Researcher: The target is a bacterial tetratricopeptide repeat protein: DDALNCFYKSLEIDEHFKTYHRVYQILKVQEKQNESFTALQKAFQLNMRNDKVASDYAEMLIALNRYNEANEILLSILERNPTYRYANELIALLNAHNNQQTD

The starting minibinder is: SIEDALIAEVKQILSDIKALRKEYREIAEASGEDDEDDEDVLKVFDLAILILAPNVAAAIKNNASAEQLRKLVAFAREARERLKGVVKEKQ

Backbone model:
Amino acid sequence: DDALNCFYKSLEIDEHFKTYHRVYQILKVQEKQNESFTALQKAFQLNMRNDKVASDYAEMLIALNRYNEANEILLSILERNPTYRYANELIALLNAHNNQQTD
Amino acid sequence: SIEDALIAEVKQILSDIKALRKEYREIAEASGEDDEDDEDVLKVFDLAILILAPNVAAAIKNNASAEQLRKLVAFAREARERLKGVVKEKQ
Repeated sequence: DDALNCFYKSLEIDEHFKTYHRVYQILKVQEKQNESFTALQKAFQLNMRNDKVASDYAEMLIALNRYNEANEILLSILERNPTYRYANELIALLNAHNNQQTD
Repeated sequence: SIEDALIAEVKQILSDIKALRKEYREIAEASGEDDEDDEDVLKVFDLAILILAPNVAAAIKNNASAEQLRKLVAFAREARERLKGVVKEKQ
């Protein structure tokens, strides 16, 4: 019974993150930047291991000039999925930029 | 001056990246394939420009040193070479 409750809560959490991610996508098309960021942030908080959600969030952080936060997310994606092309390309750009800052 | 030459180079690289983005889109359109990755790849071009362009503007405005400009050019060259590879792979 307790295991079933944990299972249902896990399914509810997964459904909630997908719902917020879809809300983000709709709001992005409507060009409602602040609302779309809030929805994406909630989707990421609910499931930090979803590569598409995580990469979308890193993308937004780059647009906000929050490069170090984006870099950490992209490295985590690549740890789980080393061949994710989009994440690899973004991390390469950020690494080159960070060399300017850290040297 | 060396600073003027480095600024001219990074401006040219920025223009080159914009041209590569256009080339990628034209190849994708001509192929007629429904490649879902194309939108994400175009975003890589856009993000490279988003990072590079404000740094070029700031370097000019703040009279960046040759050392600072060489680092910016190095980043710009690396980005252009990766994006050239992206276009070549699409062909």

Modeller: All the structures and binding effects here are computed; none is measured.

Researcher: Does alanine in place of Asp40 make the binder stickier to the target?

Modeller: No, it is predicted to be less sticky, so the starting design remains our reference. Asp40, on the binder's second helix, forms a salt bridge with target Lys52 and rests against target Tyr86. Alanine has neither the charge nor the reach, which may explain the loss, though the variant cannot be placed reliably on the target.

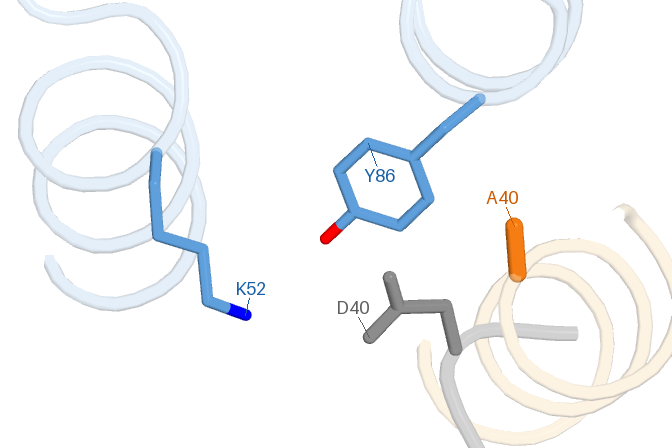
Alanine in place of Asp40 near target Lys52 and Tyr86, with the old side chain gray, the new one orange and target residues blue. The close-ups each come from a single predicted structure, whose polar contacts are dashed; some don't hold up in repeat predictions, and the text doesn't count them.

Researcher: With phenylalanine in place of Leu50, how well does the binder bind?

Modeller: Less well, according to the prediction. Leu50, further along the second helix, touches target Ala63. An aromatic ring may be too bulky there, but no dependable bound structure is available to confirm that.

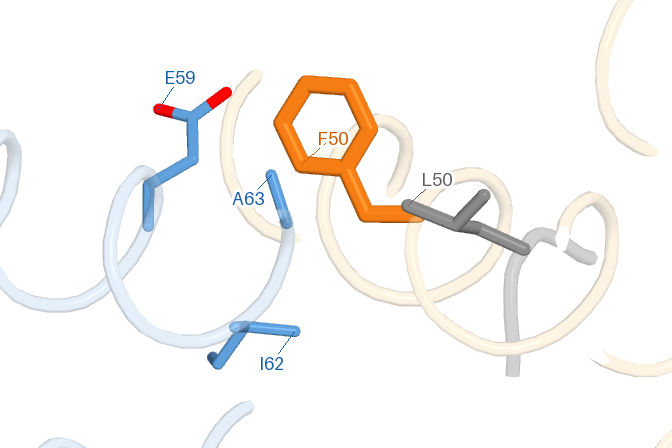
Phenylalanine in place of Leu50, with target Glu59, Ile62 and Ala63.

Researcher: Is the variant with leucine in place of Ala79 predicted to bind more strongly?

Modeller: No, it appears comparable, and alanine stays. Ala79, on the third helix, only grazes target Leu93. Leucine makes fuller contact, but binder Ala48 loses Leu93 and binder Leu47 loses target Leu90, so the changes may cancel.

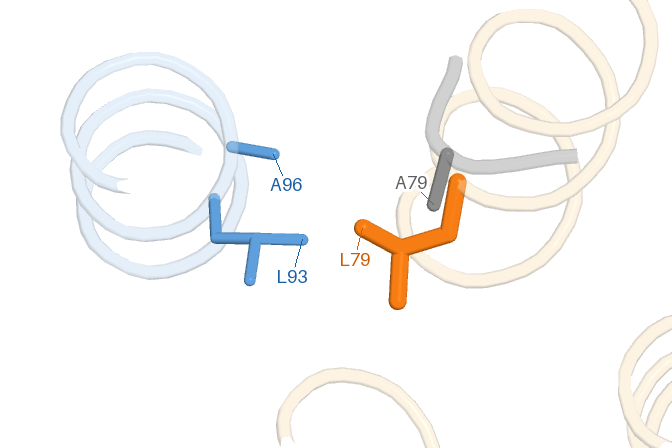
Leucine in place of Ala79, with target Leu93 and Ala96.

Researcher: Is arginine in place of Pro54 a gain or a loss for binding?

Modeller: A large predicted gain, and this variant becomes the reference. Pro54, on the second helix, has no lasting contact with the target. Arginine hydrogen-bonds to the backbone of target Ile62 and Ala63, lies against Ala63, and also bonds to the target's loop residues Asn65 and Tyr67. Its reach and multiple hydrogen-bond donors probably suit this helix end. Removing proline may also steady the binder's helix.

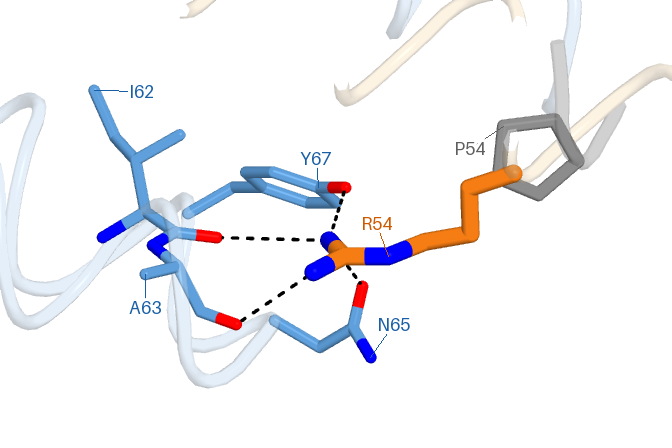
Arginine in place of Pro54, with target Ile62, Ala63, Asn65 and Tyr67.

Researcher: How would you categorise serine in place of Asp40 for affinity?

Modeller: Affinity-neutral in the prediction, so aspartate stays. Serine gives up the salt bridge to target Lys52 but still meets target Tyr86. A small polar residue may therefore suffice. Alanine's poorer result comes from a binder without Arg54, so the two substitutions are not strictly comparable.

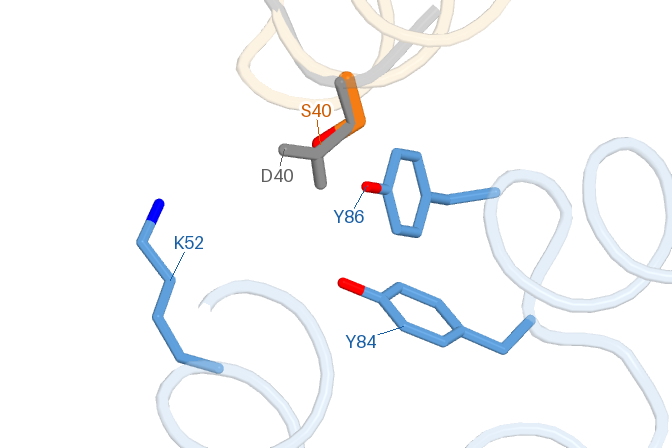
Serine in place of Asp40, with target Lys52, Tyr84 and Tyr86.

Researcher: Is tyrosine in place of Arg82 an upgrade over the reference?

Modeller: No, it is a predicted downgrade. Arg82, on the third helix, touches target Ala92, and tyrosine touches both that and target Glu89. The cost may lie elsewhere: binder Leu47 leaves target Leu90, binder Asn55 loses its hydrogen bond to target His97, and the binder's own Glu89 loses its salt bridge to target Arg85.

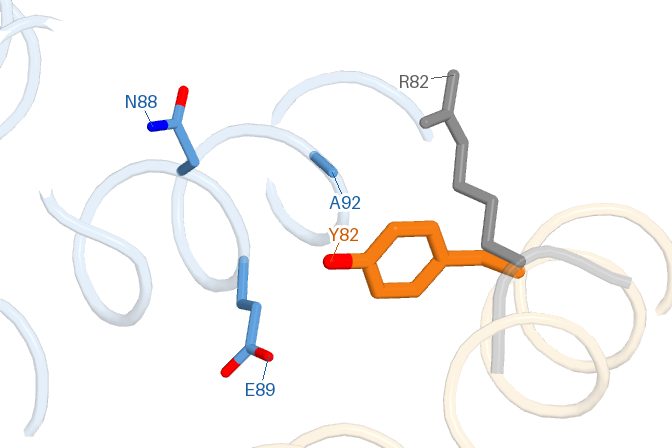
Tyrosine in place of Arg82, with target Asn88, Glu89 and Ala92.

Researcher: Does tyrosine in place of Val44 make the binder stickier?

Modeller: No, it is modelled as far less sticky. Val44, on the second helix, nestles among target Tyr86, Glu89 and Leu90. The variant yields no trustworthy complex, plausibly because a large, rigid ring cannot fit where valine sits.

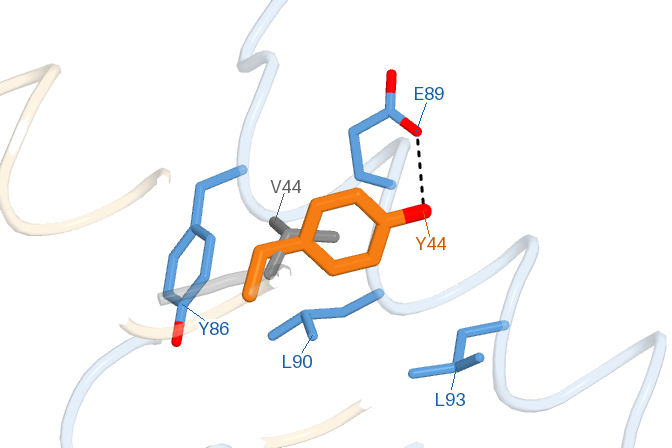
Tyrosine in place of Val44, with target Tyr86, Glu89, Leu90 and Leu93.

Researcher: With aspartate in place of Asn55, how well does the binder bind?

Modeller: It is expected to bind better, and the substitution joins Arg54 in the reference. Asn55, on the second helix, hydrogen-bonds to target His97 and Gln100; aspartate keeps only the His97 bond. Binder Ala74 now meets target Gln100, while binder Ile51 leaves target Leu93. A carboxylate may be a better partner for histidine, but the contacts alone do not explain the gain.

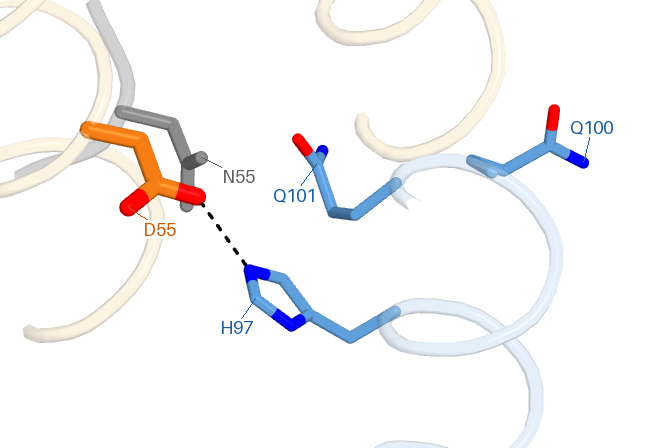
Aspartate in place of Asn55, with target His97, Gln100 and Gln101.

Researcher: Is isoleucine in place of Val44 predicted to strengthen binding?

Modeller: No, it looks comparable, and valine stays. Isoleucine holds on to target Tyr86 and Glu89, though not Leu90. Being branched and nonpolar like valine, and just one carbon larger, it probably fits much the same space.

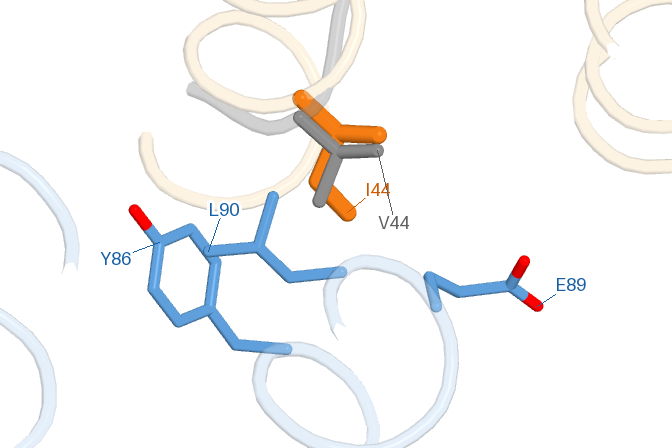
Isoleucine in place of Val44, with target Tyr86, Glu89 and Leu90.

Researcher: Is isoleucine in place of Lys43 a gain or a loss?

Modeller: A large loss in computed binding. From the second helix, Lys43 forms salt bridges with target Asp56 and Glu59 and leans on target Tyr86. Isoleucine still touches Glu59 and Tyr86 but cannot pair with either acid, suggesting that this patch needs a positive charge.

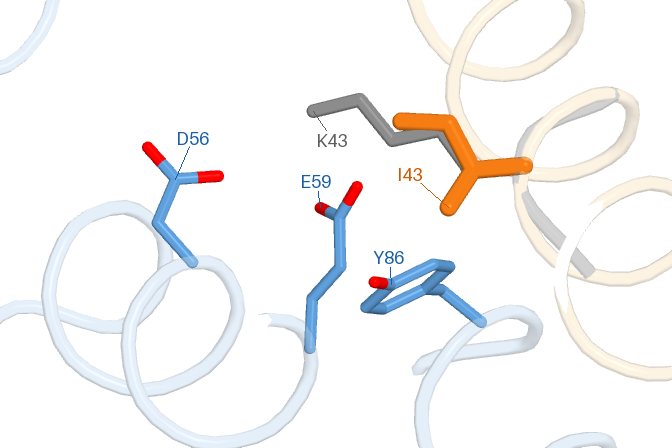
Isoleucine in place of Lys43, with target Asp56, Glu59 and Tyr86.

Researcher: Does arginine in place of Val44 enhance affinity, reduce it or leave it alone?

Modeller: It reduces predicted affinity. Arginine keeps valine's contacts with target Tyr86 and Glu89 and adds a salt bridge to the latter, but it loses target Leu90 and approaches the positive target Arg85. Binder Leu47, Ala48 and Arg54 also lose contacts, while Lys43 and Ile51 gain some. Repulsion and disturbed packing may outweigh the new bridge.

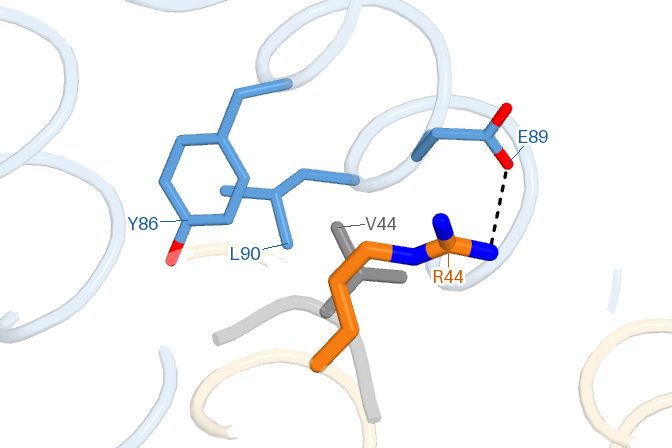
Arginine in place of Val44, with target Tyr86, Glu89 and Leu90.

Researcher: Is leucine in place of Ile51 an upgrade over the reference?

Modeller: Yes, a large predicted upgrade, carried forward with Arg54 and Asp55. Ile51, on the second helix, contacts target Ile62, Tyr67 and His97; leucine trades Tyr67 for target Leu93. Binder Leu47 shifts from target Leu90 to Ala63 and Leu93. There are apparent costs: binder Lys43 loses its bridge to target Glu59, binder Arg54 loses its bond to target Ile62, and binder Asp40 nears the like-charged target Asp56. Leucine branches further from the backbone and favors helices, so a better fit on this hydrophobic patch may more than compensate.

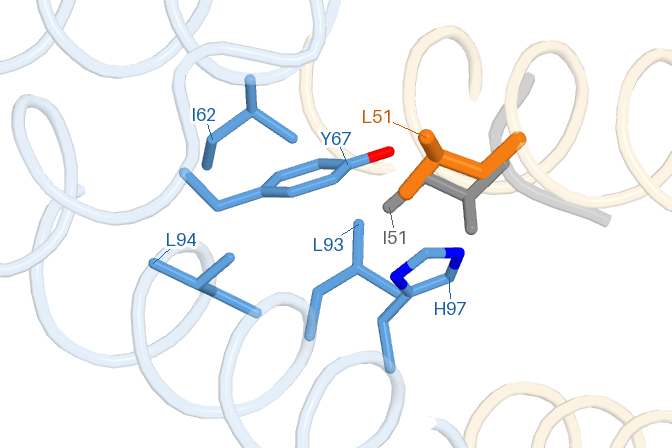
Leucine in place of Ile51, with target Ile62, Tyr67, Leu93 and His97.

Researcher: Does leucine in place of Phe75 make the binder stickier?

Modeller: No, far less sticky in the prediction. Phe75, on the third helix, spans target Leu93, Ala96, His97 and Gln100. Leucine reaches only Ala96 and Gln100, and binder Glu78 slips off Ala96. The broad ring seems necessary to cover this stretch of target helix.

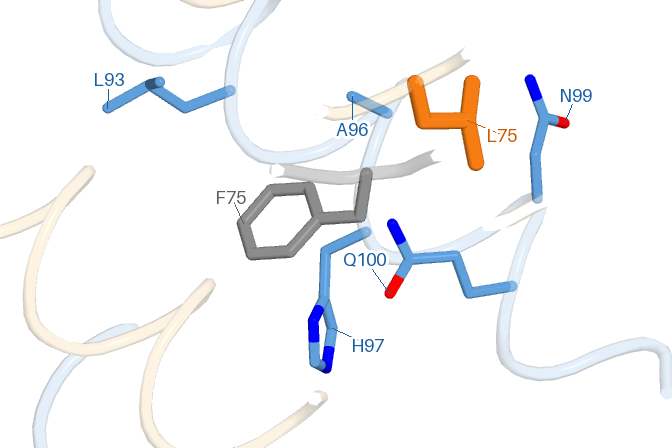
Leucine in place of Phe75, with target Leu93, Ala96, His97 and Gln100.

Researcher: With glutamine in place of Glu78, how well does the binder bind?

Modeller: About as well as before, as modelled, so glutamate stays. Both side chains rest on target Ala96 from the third helix, and binder Asp40 adds packing against target Lys52. The two residues have similar shapes, so charge appears to matter little here.

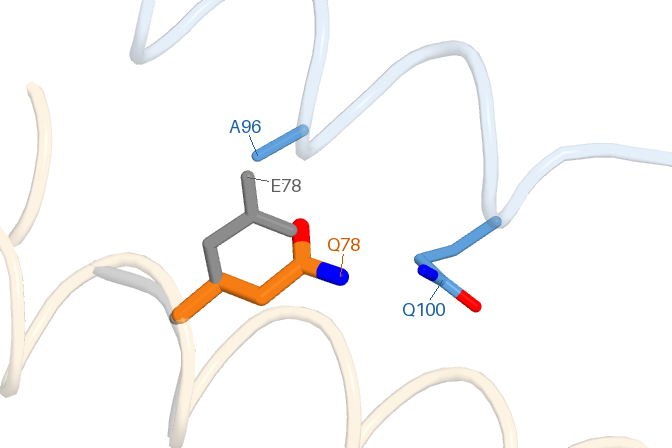
Glutamine in place of Glu78, with target Ala96 and Gln100.

Researcher: Is the variant with tyrosine in place of Glu78 predicted to bind more strongly?

Modeller: No, it is predicted to bind far more weakly. Tyrosine still touches target Ala96, but contacts along the second helix change. Binder Leu47 and Ala48 leave target Leu93, and Leu47 exchanges target Ala63 for Leu90. Binder Asp40 gains a hydrogen bond to target Tyr84, and binder Lys43 regains its bridge to target Glu59. The ring may unsettle the central packing, though these mixed changes do not clearly explain so large a drop.

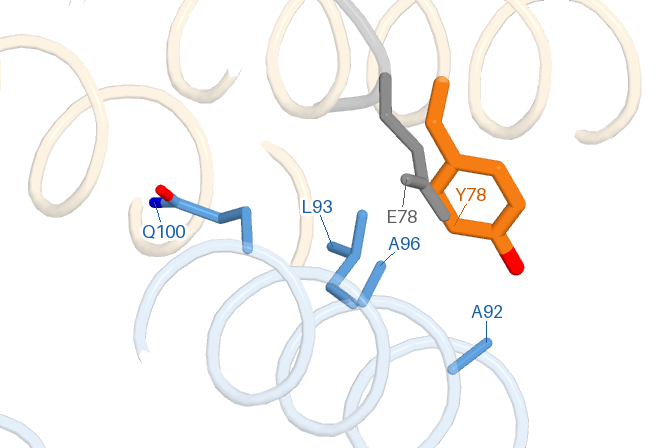
Tyrosine in place of Glu78, with target Ala92, Leu93, Ala96 and Gln100.

Researcher: Is glycine in place of Arg54 a gain or a loss?

Modeller: A large predicted loss. In this reference, Arg54 hydrogen-bonds to target Asn65 and the backbone of target Ala63. Glycine makes no stable contact, and among other shifts, binder Arg82 loses a salt bridge to target Glu89. The missing bonds probably matter, and glycine may also loosen the helix.

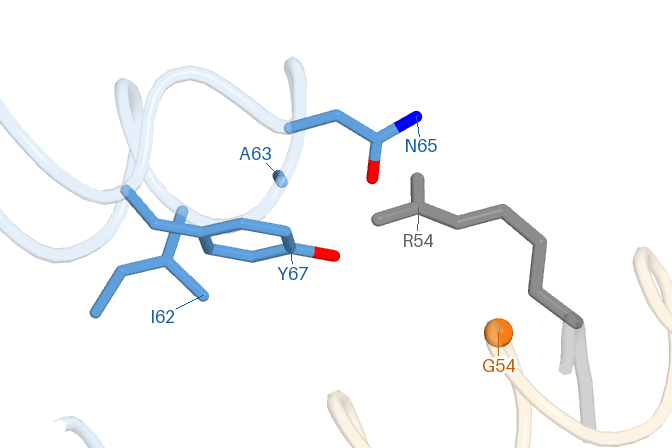
Glycine in place of Arg54, with target Ile62, Ala63, Asn65 and Tyr67.

Researcher: How would you categorise arginine in place of Ala79?

Modeller: Affinity-neutral as computed, leaving the reference unchanged. Arginine lies against target Leu93, which alanine only brushes, but binder Ala48 loses that contact. As with leucine here, the longer side chain seems merely to take over a surface already covered.

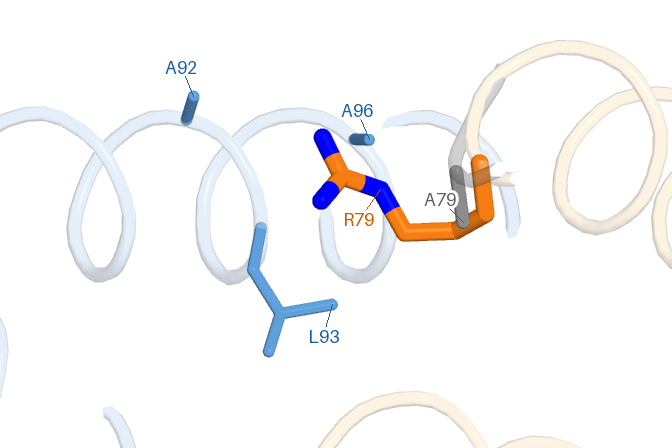
Arginine in place of Ala79, with target Ala92, Leu93 and Ala96.

Researcher: Is tryptophan in place of Leu51 an upgrade?

Modeller: No, it is a steep predicted downgrade. Leu51 fits among target Ile62, Leu93 and His97. Tryptophan's double ring probably overfills that space, although the variant has no reliable bound arrangement to inspect.

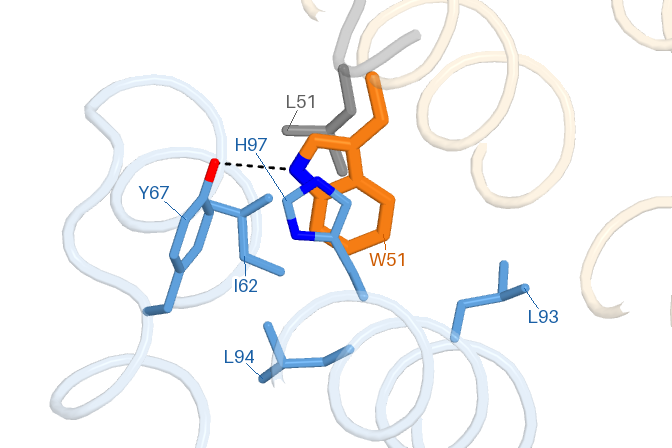
Tryptophan in place of Leu51, with target Ile62, Tyr67, Leu93 and His97.

Researcher: Does leucine in place of Arg54 make the binder stickier?

Modeller: No, it is expected to be far less sticky, and its placement on the target is uncertain. Leucine suits a helix but cannot supply arginine's hydrogen bonds to target Ala63 and Asn65. Together with glycine's result, this suggests that arginine's benefit goes beyond removing proline.

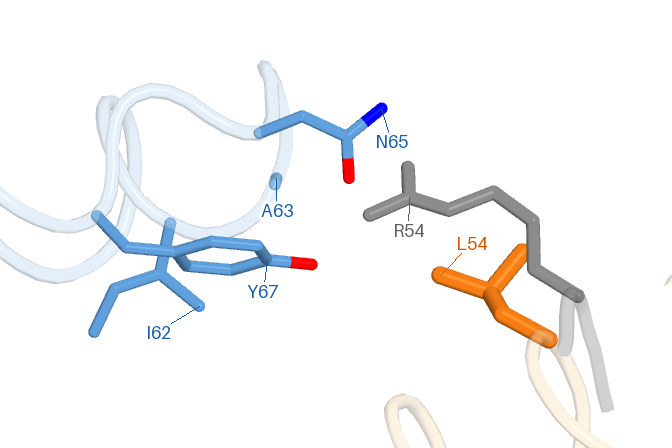
Leucine in place of Arg54, with target Ile62, Ala63, Asn65 and Tyr67.

Researcher: Which design is best overall?

Modeller: The one with leucine in place of Ile51, arginine in place of Pro54 and aspartate in place of Asn55. It is predicted to bind far better than the start, and its interface is modelled with confidence. Its sequence is: SIEDALIAEVKQILSDIKALRKEYREIAEASGEDDEDDEDVLKVFDLAILLLARDVAAAIKNNASAEQLRKLVAFAREARERLKGVVKEKQ

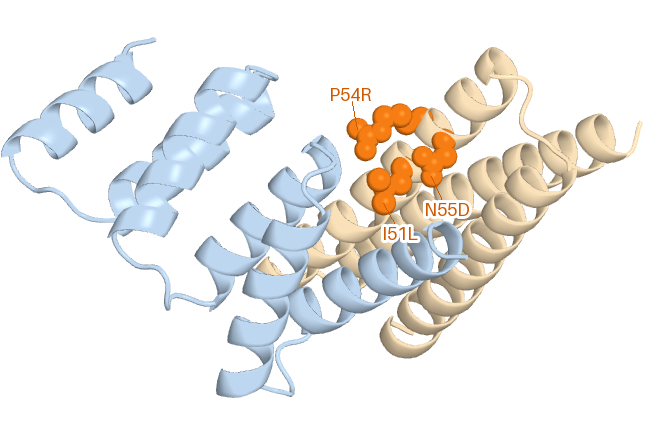
The final complex, with the target pale blue, the binder pale orange and the side chains that differ from the start as orange spheres.

Researcher: What does this target want from a binder?

Modeller: The predictions favor a closely fitted hydrophobic centre: leucine at binder position 51 against target Ile62, Leu93 and His97, phenylalanine at 75 along the target helix from Leu93 to Gln100, and valine or isoleucine at 44 beside target Tyr86. Around it, they favor lysine at 43 facing target Asp56 and Glu59, arginine at 54 bonding to target Ala63 and Asn65, and aspartate at 55 paired with target His97.

They tolerate serine at binder position 40, glutamine at 78, and leucine or arginine at 79. They argue against aromatic substitutions at 44, 50, 51, 78 and 82, arginine at 44, alanine at 40, shrinking Phe75 to leucine, and stripping the long, positive side chains from 43 and 54.